Nanobody mutations against a Chloroflexota ester cyclase

The starting design is a 114-residue nanobody that sits mainly against the strands of an ester cyclase from a Chloroflexota bacterium. All structures and outcomes here are model predictions, and experiments might show something different.

Target sequence: MSATNKEIARRFYEEVENQGRLDLIDELIAPDFRDVFNSSAFGPAVGREGIRNLVINLRKRPDFHIEIEDLIAEDDKVVMRMPRGVEVLRIVNGRIAERWVIIDRSPHPA

Starting nanobody: QVQLVESGGGLVQAGGSLRLSCAASGSISSAIFVGWYRQAPGKQRELVAAIVLARILYYADSVKGRFTLSRDNAKNTVYLQMNSLKPEDTAVYYCNVAARTQYWGQGTQVTVSS

Computed backbone of the complex, before any changes:
């Protein structure tokens, strides 16, 4: 179960975000998805449409790339560590339902 | 609403140790992320150490083996033990908790002299 959740997370970061496979959003993202917390300039996203729009905007940046340094599955959650931060995904029935985006270079937390 | 109060910063010679504390005004047991960032003058804030999902420990490569993060659930307090300190560890250290929202402390200054 945790290995399957890790694969769902990896596909989201690699195929959707890094490669732009927006056609996979209905497969990987729950219809009631929400960013619980997202300190990036483009968050928080709500629903599949919110994720679609967020990914489109993220990919407009010429240097955008998610570099996965570590991916750890625990129960219904997957932790992804990257050079500049951490993301946590909660996966329900094989789809990403919630996300926490914690980046290490937030300009100012509010 | 959770308030975070850092303490334990100060001036220390290279090779020395400091223990930072972050006391929370309420329960942080449901937090997804509890950790420490630091910001040196003229640099961007960087993640130093974190506890994710209450048990997964992350450390920046620059502090591995020297810094230890721990937690006292009974006191709602997170600790950062900093050993073998170097001048490049000089920074303001911030406690951060992320749950339904993100909380930051005011920061505590750590200065490591040669």
């Amino acid at each position: 179960m945790s290995a399957t959740n890790k694969e769902i997370a990896r596909r989201f970061y690699e195929e959707v975000e890094n490669q732009g496979r927006l056609d996979l959003i209905d497969e990987l993202i729950a219809p009631d998805f929400r960013d619980v917390f997202n300190s990036s300039a483009f968050g928080p996203a709500v629903g599949r449409e919110g994720i679609r729009n967020l990914v489109i905007n993220l990919r407009k940046r010429p240097d955008f790339h998610i570099e996965i340094e570590d991916l750890i599955a625990e129960d219904d959650k997957v932790v992804m560590r990257m050079p500049r931060g951490v993301e946590v995904l909660r996966i329900v029935n094989g789809r990403i339902a919630e996300r926490w985006v914690i980046i290490d270079r937030s300009p100012h937390p509010a | 609403q959770v308030q975070l109060v850092e303490s334990g910063g100060g001036l220390v010679q290279a090779g020395g140790s400091l223990r930072l504390s972050c006391a929370a005004s309420g329960s942080i047991s449901s937090a997804i992320f509890v950790g420490w960032y630091r910001q040196a003058p003229g640099k961007q804030r960087e993640l130093v150490a974190a506890i994710v999902l209450a048990r997964i420990l992350y450390y920046a490569d620059s502090v591995k083996g020297r810094f230890t993060l721990s937690r006292d659930n009974a006191k709602n307090t997170v600790y950062l033990q900093m050993n073998s300190l170097k001048p490049e560890d000089t920074a303001v250290y911030y406690c951060n908790v992320a749950a339904r929202t993100q909380y930051w402390g005011q920061g505590t200054q750590v200065t490591v002299s040669s």

Numbering is sequential along each chain and follows no antibody scheme. In the nanobody's CDR1, Ile32 rests against target Lys77, Val88 and Trp100, and Phe33 against target Val86 and Ile102. In CDR2, Val52 meets target Val79, Leu53 meets Lys77 and Val79, Ile56 meets Ile72 and Glu74, and Tyr58 meets Arg81, while Arg55 forms salt bridges with target Glu74 and Asp75.

In CDR3, Ala98 touches target Ile102, the backbone of Ala99 hydrogen-bonds to target Trp100, and Gln102 touches target Phe37. Framework Tyr37 lies against target Asp104. Each candidate adds a nanobody mutation to the reference, meaning the best design so far, and is compared with it.

Candidate 1. Leu53Phe, in CDR2, is predicted to strengthen binding. Leucine contacts target Lys77 and Val79, whereas phenylalanine keeps Lys77 and trades Val79 for Val88 and Trp100. The larger ring probably fills this hydrophobic patch better. Elsewhere, nanobody Tyr37 gains a hydrogen bond to the backbone of target Arg84 and Gln44 reaches target His108, while Ile56 loses target Ile72. This candidate becomes the reference.

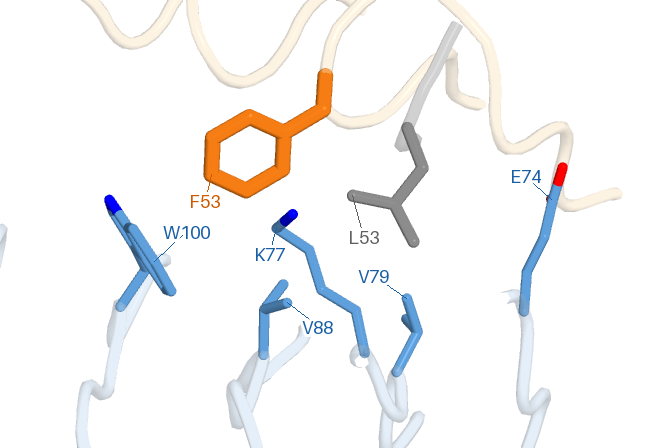
Leu53Phe near target Lys77, Val79, Val88 and Trp100, with the old side chain in gray, the new one in orange and target residues in blue. Only one of the repeated predictions is pictured each time, with dashes for its possible hydrogen bonds; the description keeps to bonds found in a majority of the models.

Candidate 2. Phe33Val, in CDR1, is predicted to weaken binding greatly. The phenylalanine lies against target Val86 and Ile102. With valine, the complex cannot be placed reliably, so there are no new contacts to compare. Lost hydrophobic surface may matter in this background, but the cause is uncertain. Phe33 stays.

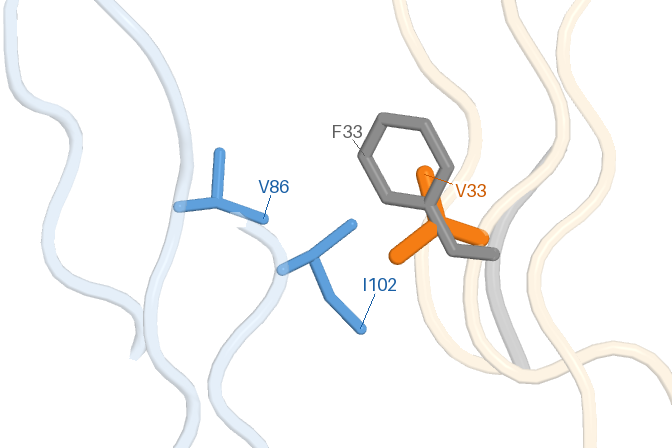
Phe33Val beside target Val86 and Ile102.

Candidate 3. Val34Thr, also in CDR1, leaves predicted binding about the same. Neither residue makes a lasting contact with the target. Threonine is close to valine in size and branching, which may be why it is tolerated. The reference keeps Val34.

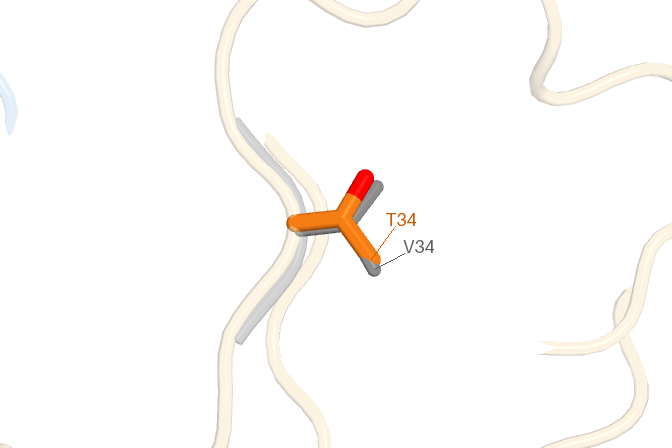
Val34Thr, with no target residue near enough to draw.

Candidate 4. Tyr58Leu, in CDR2, is predicted to strengthen binding by a large margin. In the reference, tyrosine contacts target Ile72 and Arg81 and hydrogen-bonds to the latter. Leucine gives up that bond, keeps both neighbors and adds target Val86. The nanobody framework also engages further, with Leu47 meeting target Arg81 and Lys64 forming a salt bridge with target Asp70. A compact aliphatic side chain may let this side of the nanobody settle more closely. The reference now carries Phe53 and Leu58.

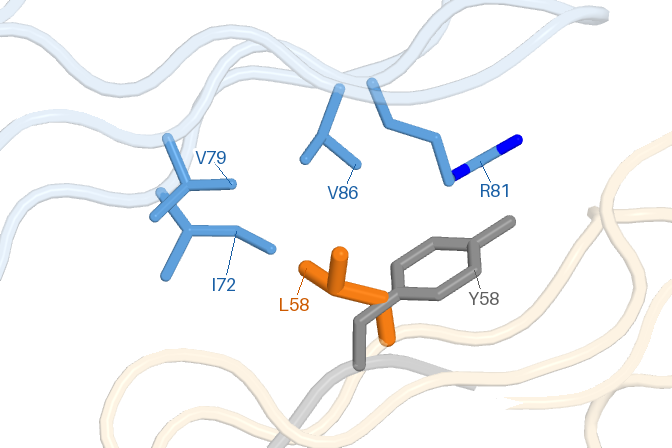
Tyr58Leu among target Ile72, Val79, Arg81 and Val86.

Candidate 5. Phe33Ser has little effect on predicted binding. Serine loses target Val86 and only grazes target Ile102. Nanobody Tyr37 lets go of target Arg84, hydrogen bond included, and Gln39 replaces Gln44 against target Pro109. The ring at position 33 appears dispensable in this reference. The mutation brings no advantage and is not kept.

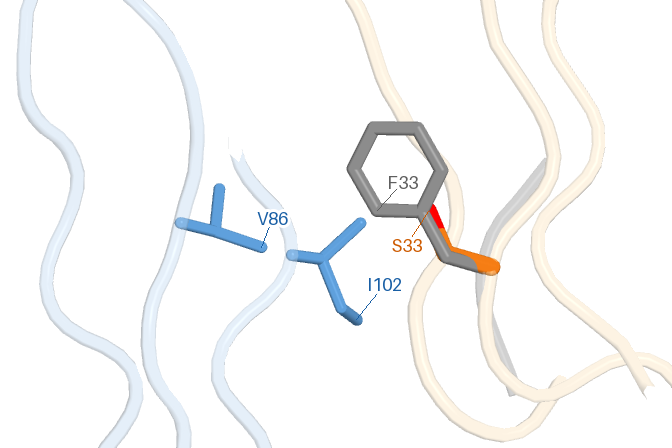
Phe33Ser beside target Val86 and Ile102.

Candidate 6. With Gln102Leu, in CDR3, predicted binding is essentially unchanged. Glutamine touches target Phe37 and Ser39 and hydrogen-bonds to Ser39 and the backbone of target Ile103. Leucine retains only the contact with Ser39. Nanobody Gln44 also loses target Pro109, and Leu58 loses target Ile72. The glutamine's hydrogen bonds may offer little net benefit, since water can provide similar partners. Gln102 stays.

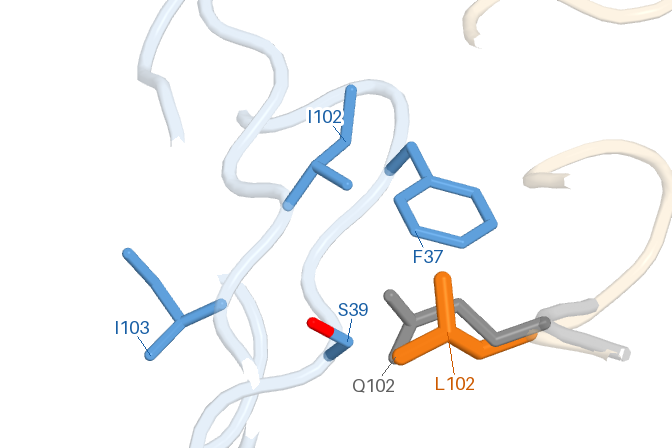
Gln102Leu near target Phe37, Ser39, Ile102 and Ile103.

Candidate 7. Ile56Arg, in CDR2, is predicted to weaken binding. Isoleucine lies against target Glu74 and Val79, while arginine leaves Val79, touches Ile72 and forms a salt bridge with Glu74. Nanobody Arg45 gains a hydrogen bond to target Ser106, but Ile32 loses target Trp100, and Gln44 loses target Arg84 and its hydrogen bond to His108. The new salt bridge may not repay the cost of confining a long, charged side chain near hydrophobic residues. Ile56 is retained.

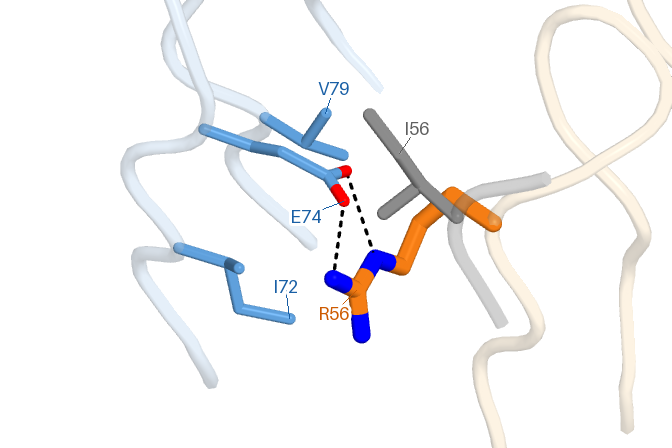
Ile56Arg beside target Ile72, Glu74 and Val79.

Candidate 8. Leu57Val, in CDR2, makes no appreciable difference to predicted binding. Leucine only brushes target Ile72, and valine has no persistent partner. Nanobody Gln44 loses target Pro109. Position 57 seems too peripheral for this shortening to matter, and the reference stands.

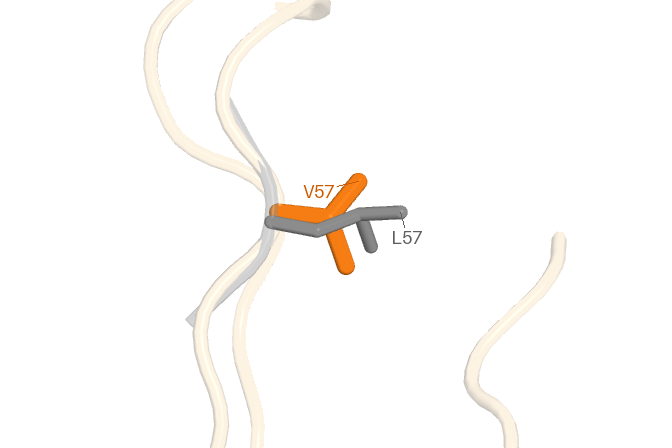
Leu57Val, with no target residue within drawing range.

Candidate 9. Ile56Phe is predicted to bind about as well as the reference. The ring keeps target Glu74 and Val79 and adds Ile72, but nanobody Val52 loses target Val79 and Gln44 loses target Pro109. The extra bulk may simply redistribute contact within CDR2. The mutation is not carried forward.

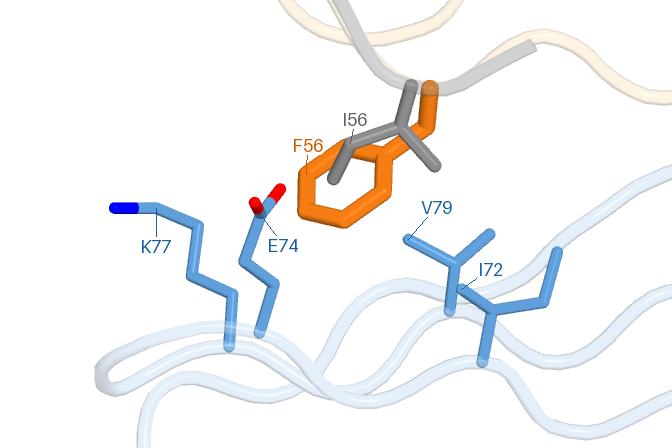
Ile56Phe near target Ile72, Glu74, Lys77 and Val79.

Candidate 10. Arg55Gly, in CDR2, leaves predicted binding at about the same level. Removing the side chain removes the salt bridges to target Glu74 and Asp75, and glycine makes no regular contact in their place. Nanobody Leu58 also loses target Ile72. These charge pairs probably contribute little, as is common when water competes for them. Arg55 remains.

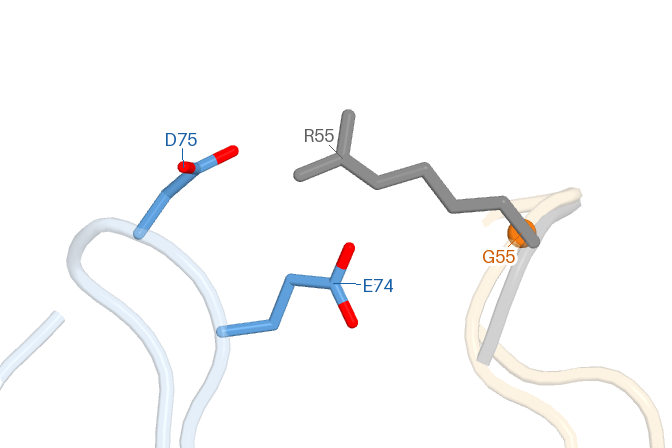
Arg55Gly beside target Glu74 and Asp75.

Candidate 11. Phe33Val, now made in the reference containing Leu58, is roughly neutral for predicted binding. Valine keeps target Ile102 and loses Val86. Nanobody Gln102 picks up target Ile102 as Ile32 loses it, and nanobody Tyr37 detaches from target Arg84. This sequence differs from candidate 2 only at position 58. Leu58, which itself reaches target Val86, may make the ring at 33 less necessary, although the unreliable earlier structure limits that inference. The reference keeps Phe33.

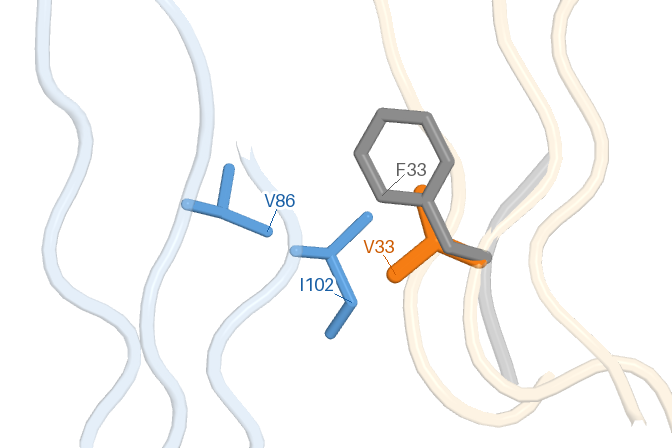
Phe33Val next to target Val86 and Ile102.

Candidate 12. Gln102Ile produces no clear change in predicted binding. Isoleucine keeps the contacts with target Phe37 and Ser39 but cannot make the glutamine's side-chain hydrogen bonds, and nanobody Gln44 loses target Pro109. As with leucine, a nonpolar residue seems to serve about as well as the amide. Gln102 is kept.

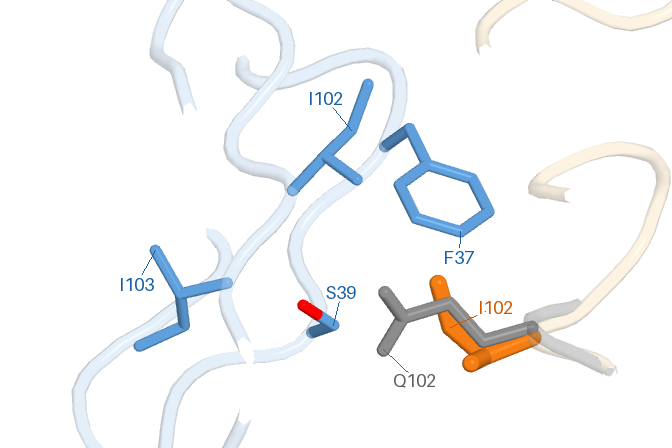
Gln102Ile near target Phe37, Ser39, Ile102 and Ile103.

Candidate 13. Phe33Tyr is predicted to weaken binding. Tyrosine meets the same target residues as phenylalanine, Val86 and Ile102, so the contacts do not explain the result. Since the small, polar serine is tolerated, one possibility is that a hydroxyl at the far end of the ring is crowded or lacks a partner. The mutation is dropped.

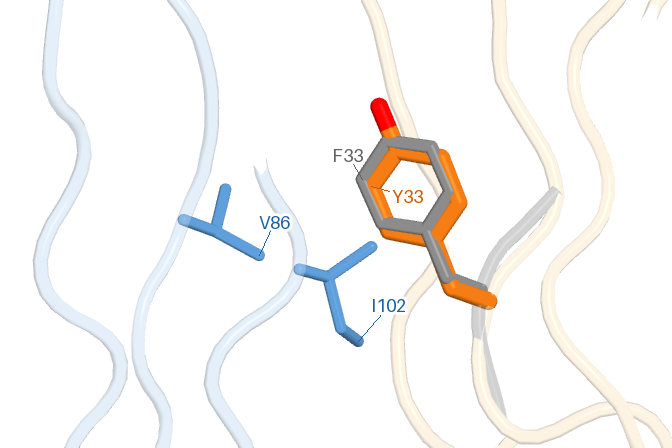
Phe33Tyr beside target Val86 and Ile102.

Candidate 14. Ala99Tyr, in CDR3, hardly alters predicted binding. Both residues make only marginal contact with target Phe37, suggesting that the added ring points away from the interface. Nanobody Ile32 loses target Trp100, Ala98 loses target Ile102, and Gln102 loses target Phe37, without an evident penalty. Ala99 stays.

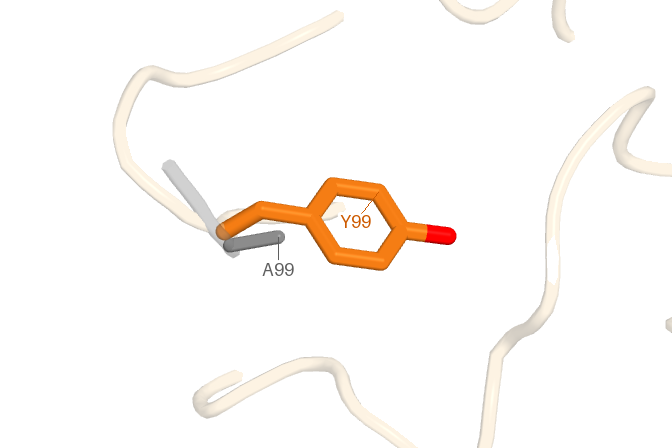
Ala99Tyr, with no target residue close enough to appear.

Candidate 15. For Ile56Gln, predicted binding is comparable to the reference. Glutamine exchanges target Glu74 and Val79 for Ile72. Nanobody Ile32 loses target Trp100, Val52 loses target Val79, and Leu58 loses target Ile72. Glutamine and arginine both give up Val79, so that loss alone is unlikely to explain candidate 7, and arginine's charge or length is a more plausible cause. The reference is unchanged.

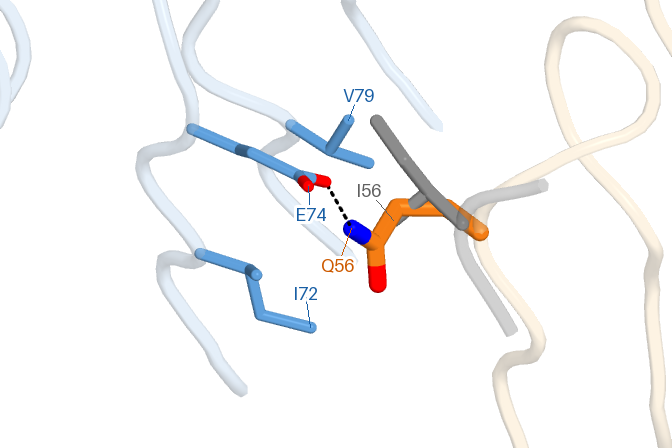
Ile56Gln beside target Ile72, Glu74 and Val79.

Candidate 16. Phe53Ser is predicted to weaken binding sharply. The ring's contacts with target Lys77, Val88 and Trp100 shrink to a glancing touch on Lys77. Nanobody Val52 picks up target Val88, but Ile32 loses target Phe37, and Gln44 loses target Pro109 and its hydrogen bond to His108. Together with candidate 1, this suggests that the patch needs a large hydrophobic side chain. Phe53 is retained.

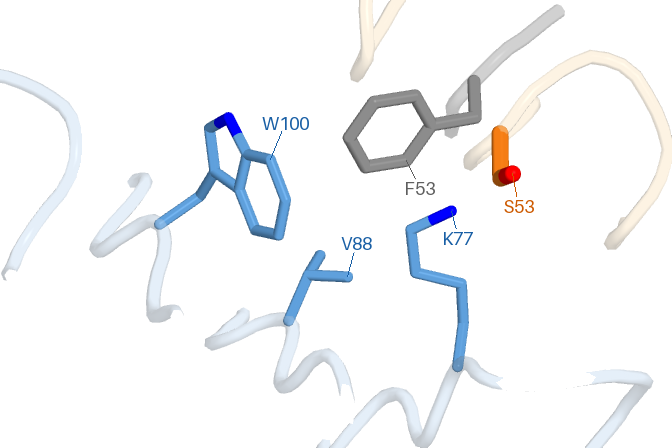
Phe53Ser near target Lys77, Val88 and Trp100.

Candidate 17. Leu58Phe is predicted to weaken binding. Phenylalanine keeps target Ile72, Arg81 and Val86 and adds Val79. However, nanobody Val52 loses target Val79, and the backbone of Tyr59 loses its hydrogen bond to target Arg81. Both tyrosine and phenylalanine fare worse than leucine, which points to the ring's bulk or shape and not just tyrosine's hydroxyl. Leu58 stays.

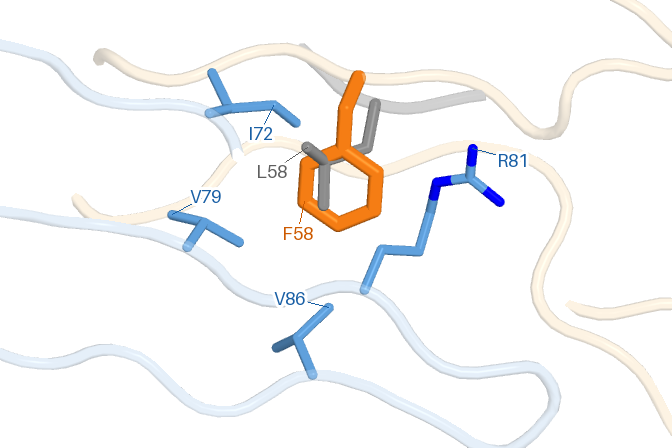
Leu58Phe among target Ile72, Val79, Arg81 and Val86.

The best design overall is candidate 4, carrying Leu53Phe and Tyr58Leu. It is predicted to bind far more strongly than the starting design, and its interface is modelled with confidence.

Final nanobody: QVQLVESGGGLVQAGGSLRLSCAASGSISSAIFVGWYRQAPGKQRELVAAIVFARILLYADSVKGRFTLSRDNAKNTVYLQMNSLKPEDTAVYYCNVAARTQYWGQGTQVTVSS

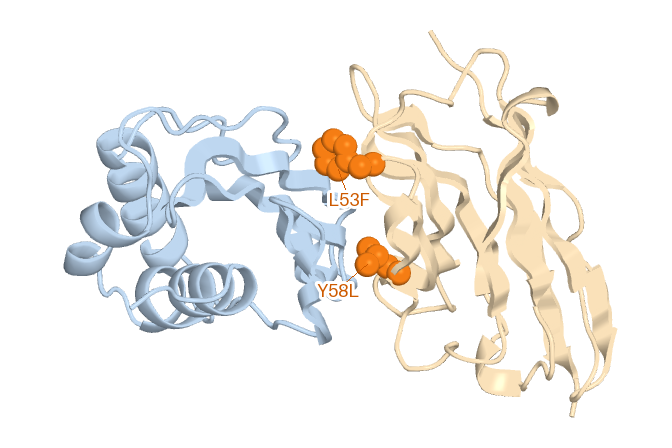
The whole final complex, with the target in pale blue, the nanobody in pale orange and the side chains that differ from the start as orange spheres.

Against this target, the predictions favor well-fitted hydrophobic side chains at nanobody positions 53 and 58. Position 53 does best with a large one, phenylalanine, against target Lys77, Val88 and Trp100. Position 58 does best with the smaller, aliphatic leucine among target Ile72, Arg81 and Val86.

The modelled interface also draws on nanobody Ile32 and Ala98 against target Phe37 and Ile102, and on the framework. There, Tyr37 and Gln44 meet the target's loops, and Arg45, Asp61 and Lys64 form salt bridges with target Asp104, Arg81 and Asp70, respectively. None of these positions is mutated here, so their individual value is untested.

The changes tried at nanobody positions 34, 55, 57, 99 and 102 are tolerated without gain, as are phenylalanine or glutamine at 56 and, with Leu58 present, serine or valine at 33. The predictions favor avoiding a small polar residue at 53, an aromatic ring at 58, arginine at 56, tyrosine at 33, and valine at 33 while Tyr58 remains. Overall, they reward a close hydrophobic fit to the target's strands more than an added salt bridge or hydrogen bond.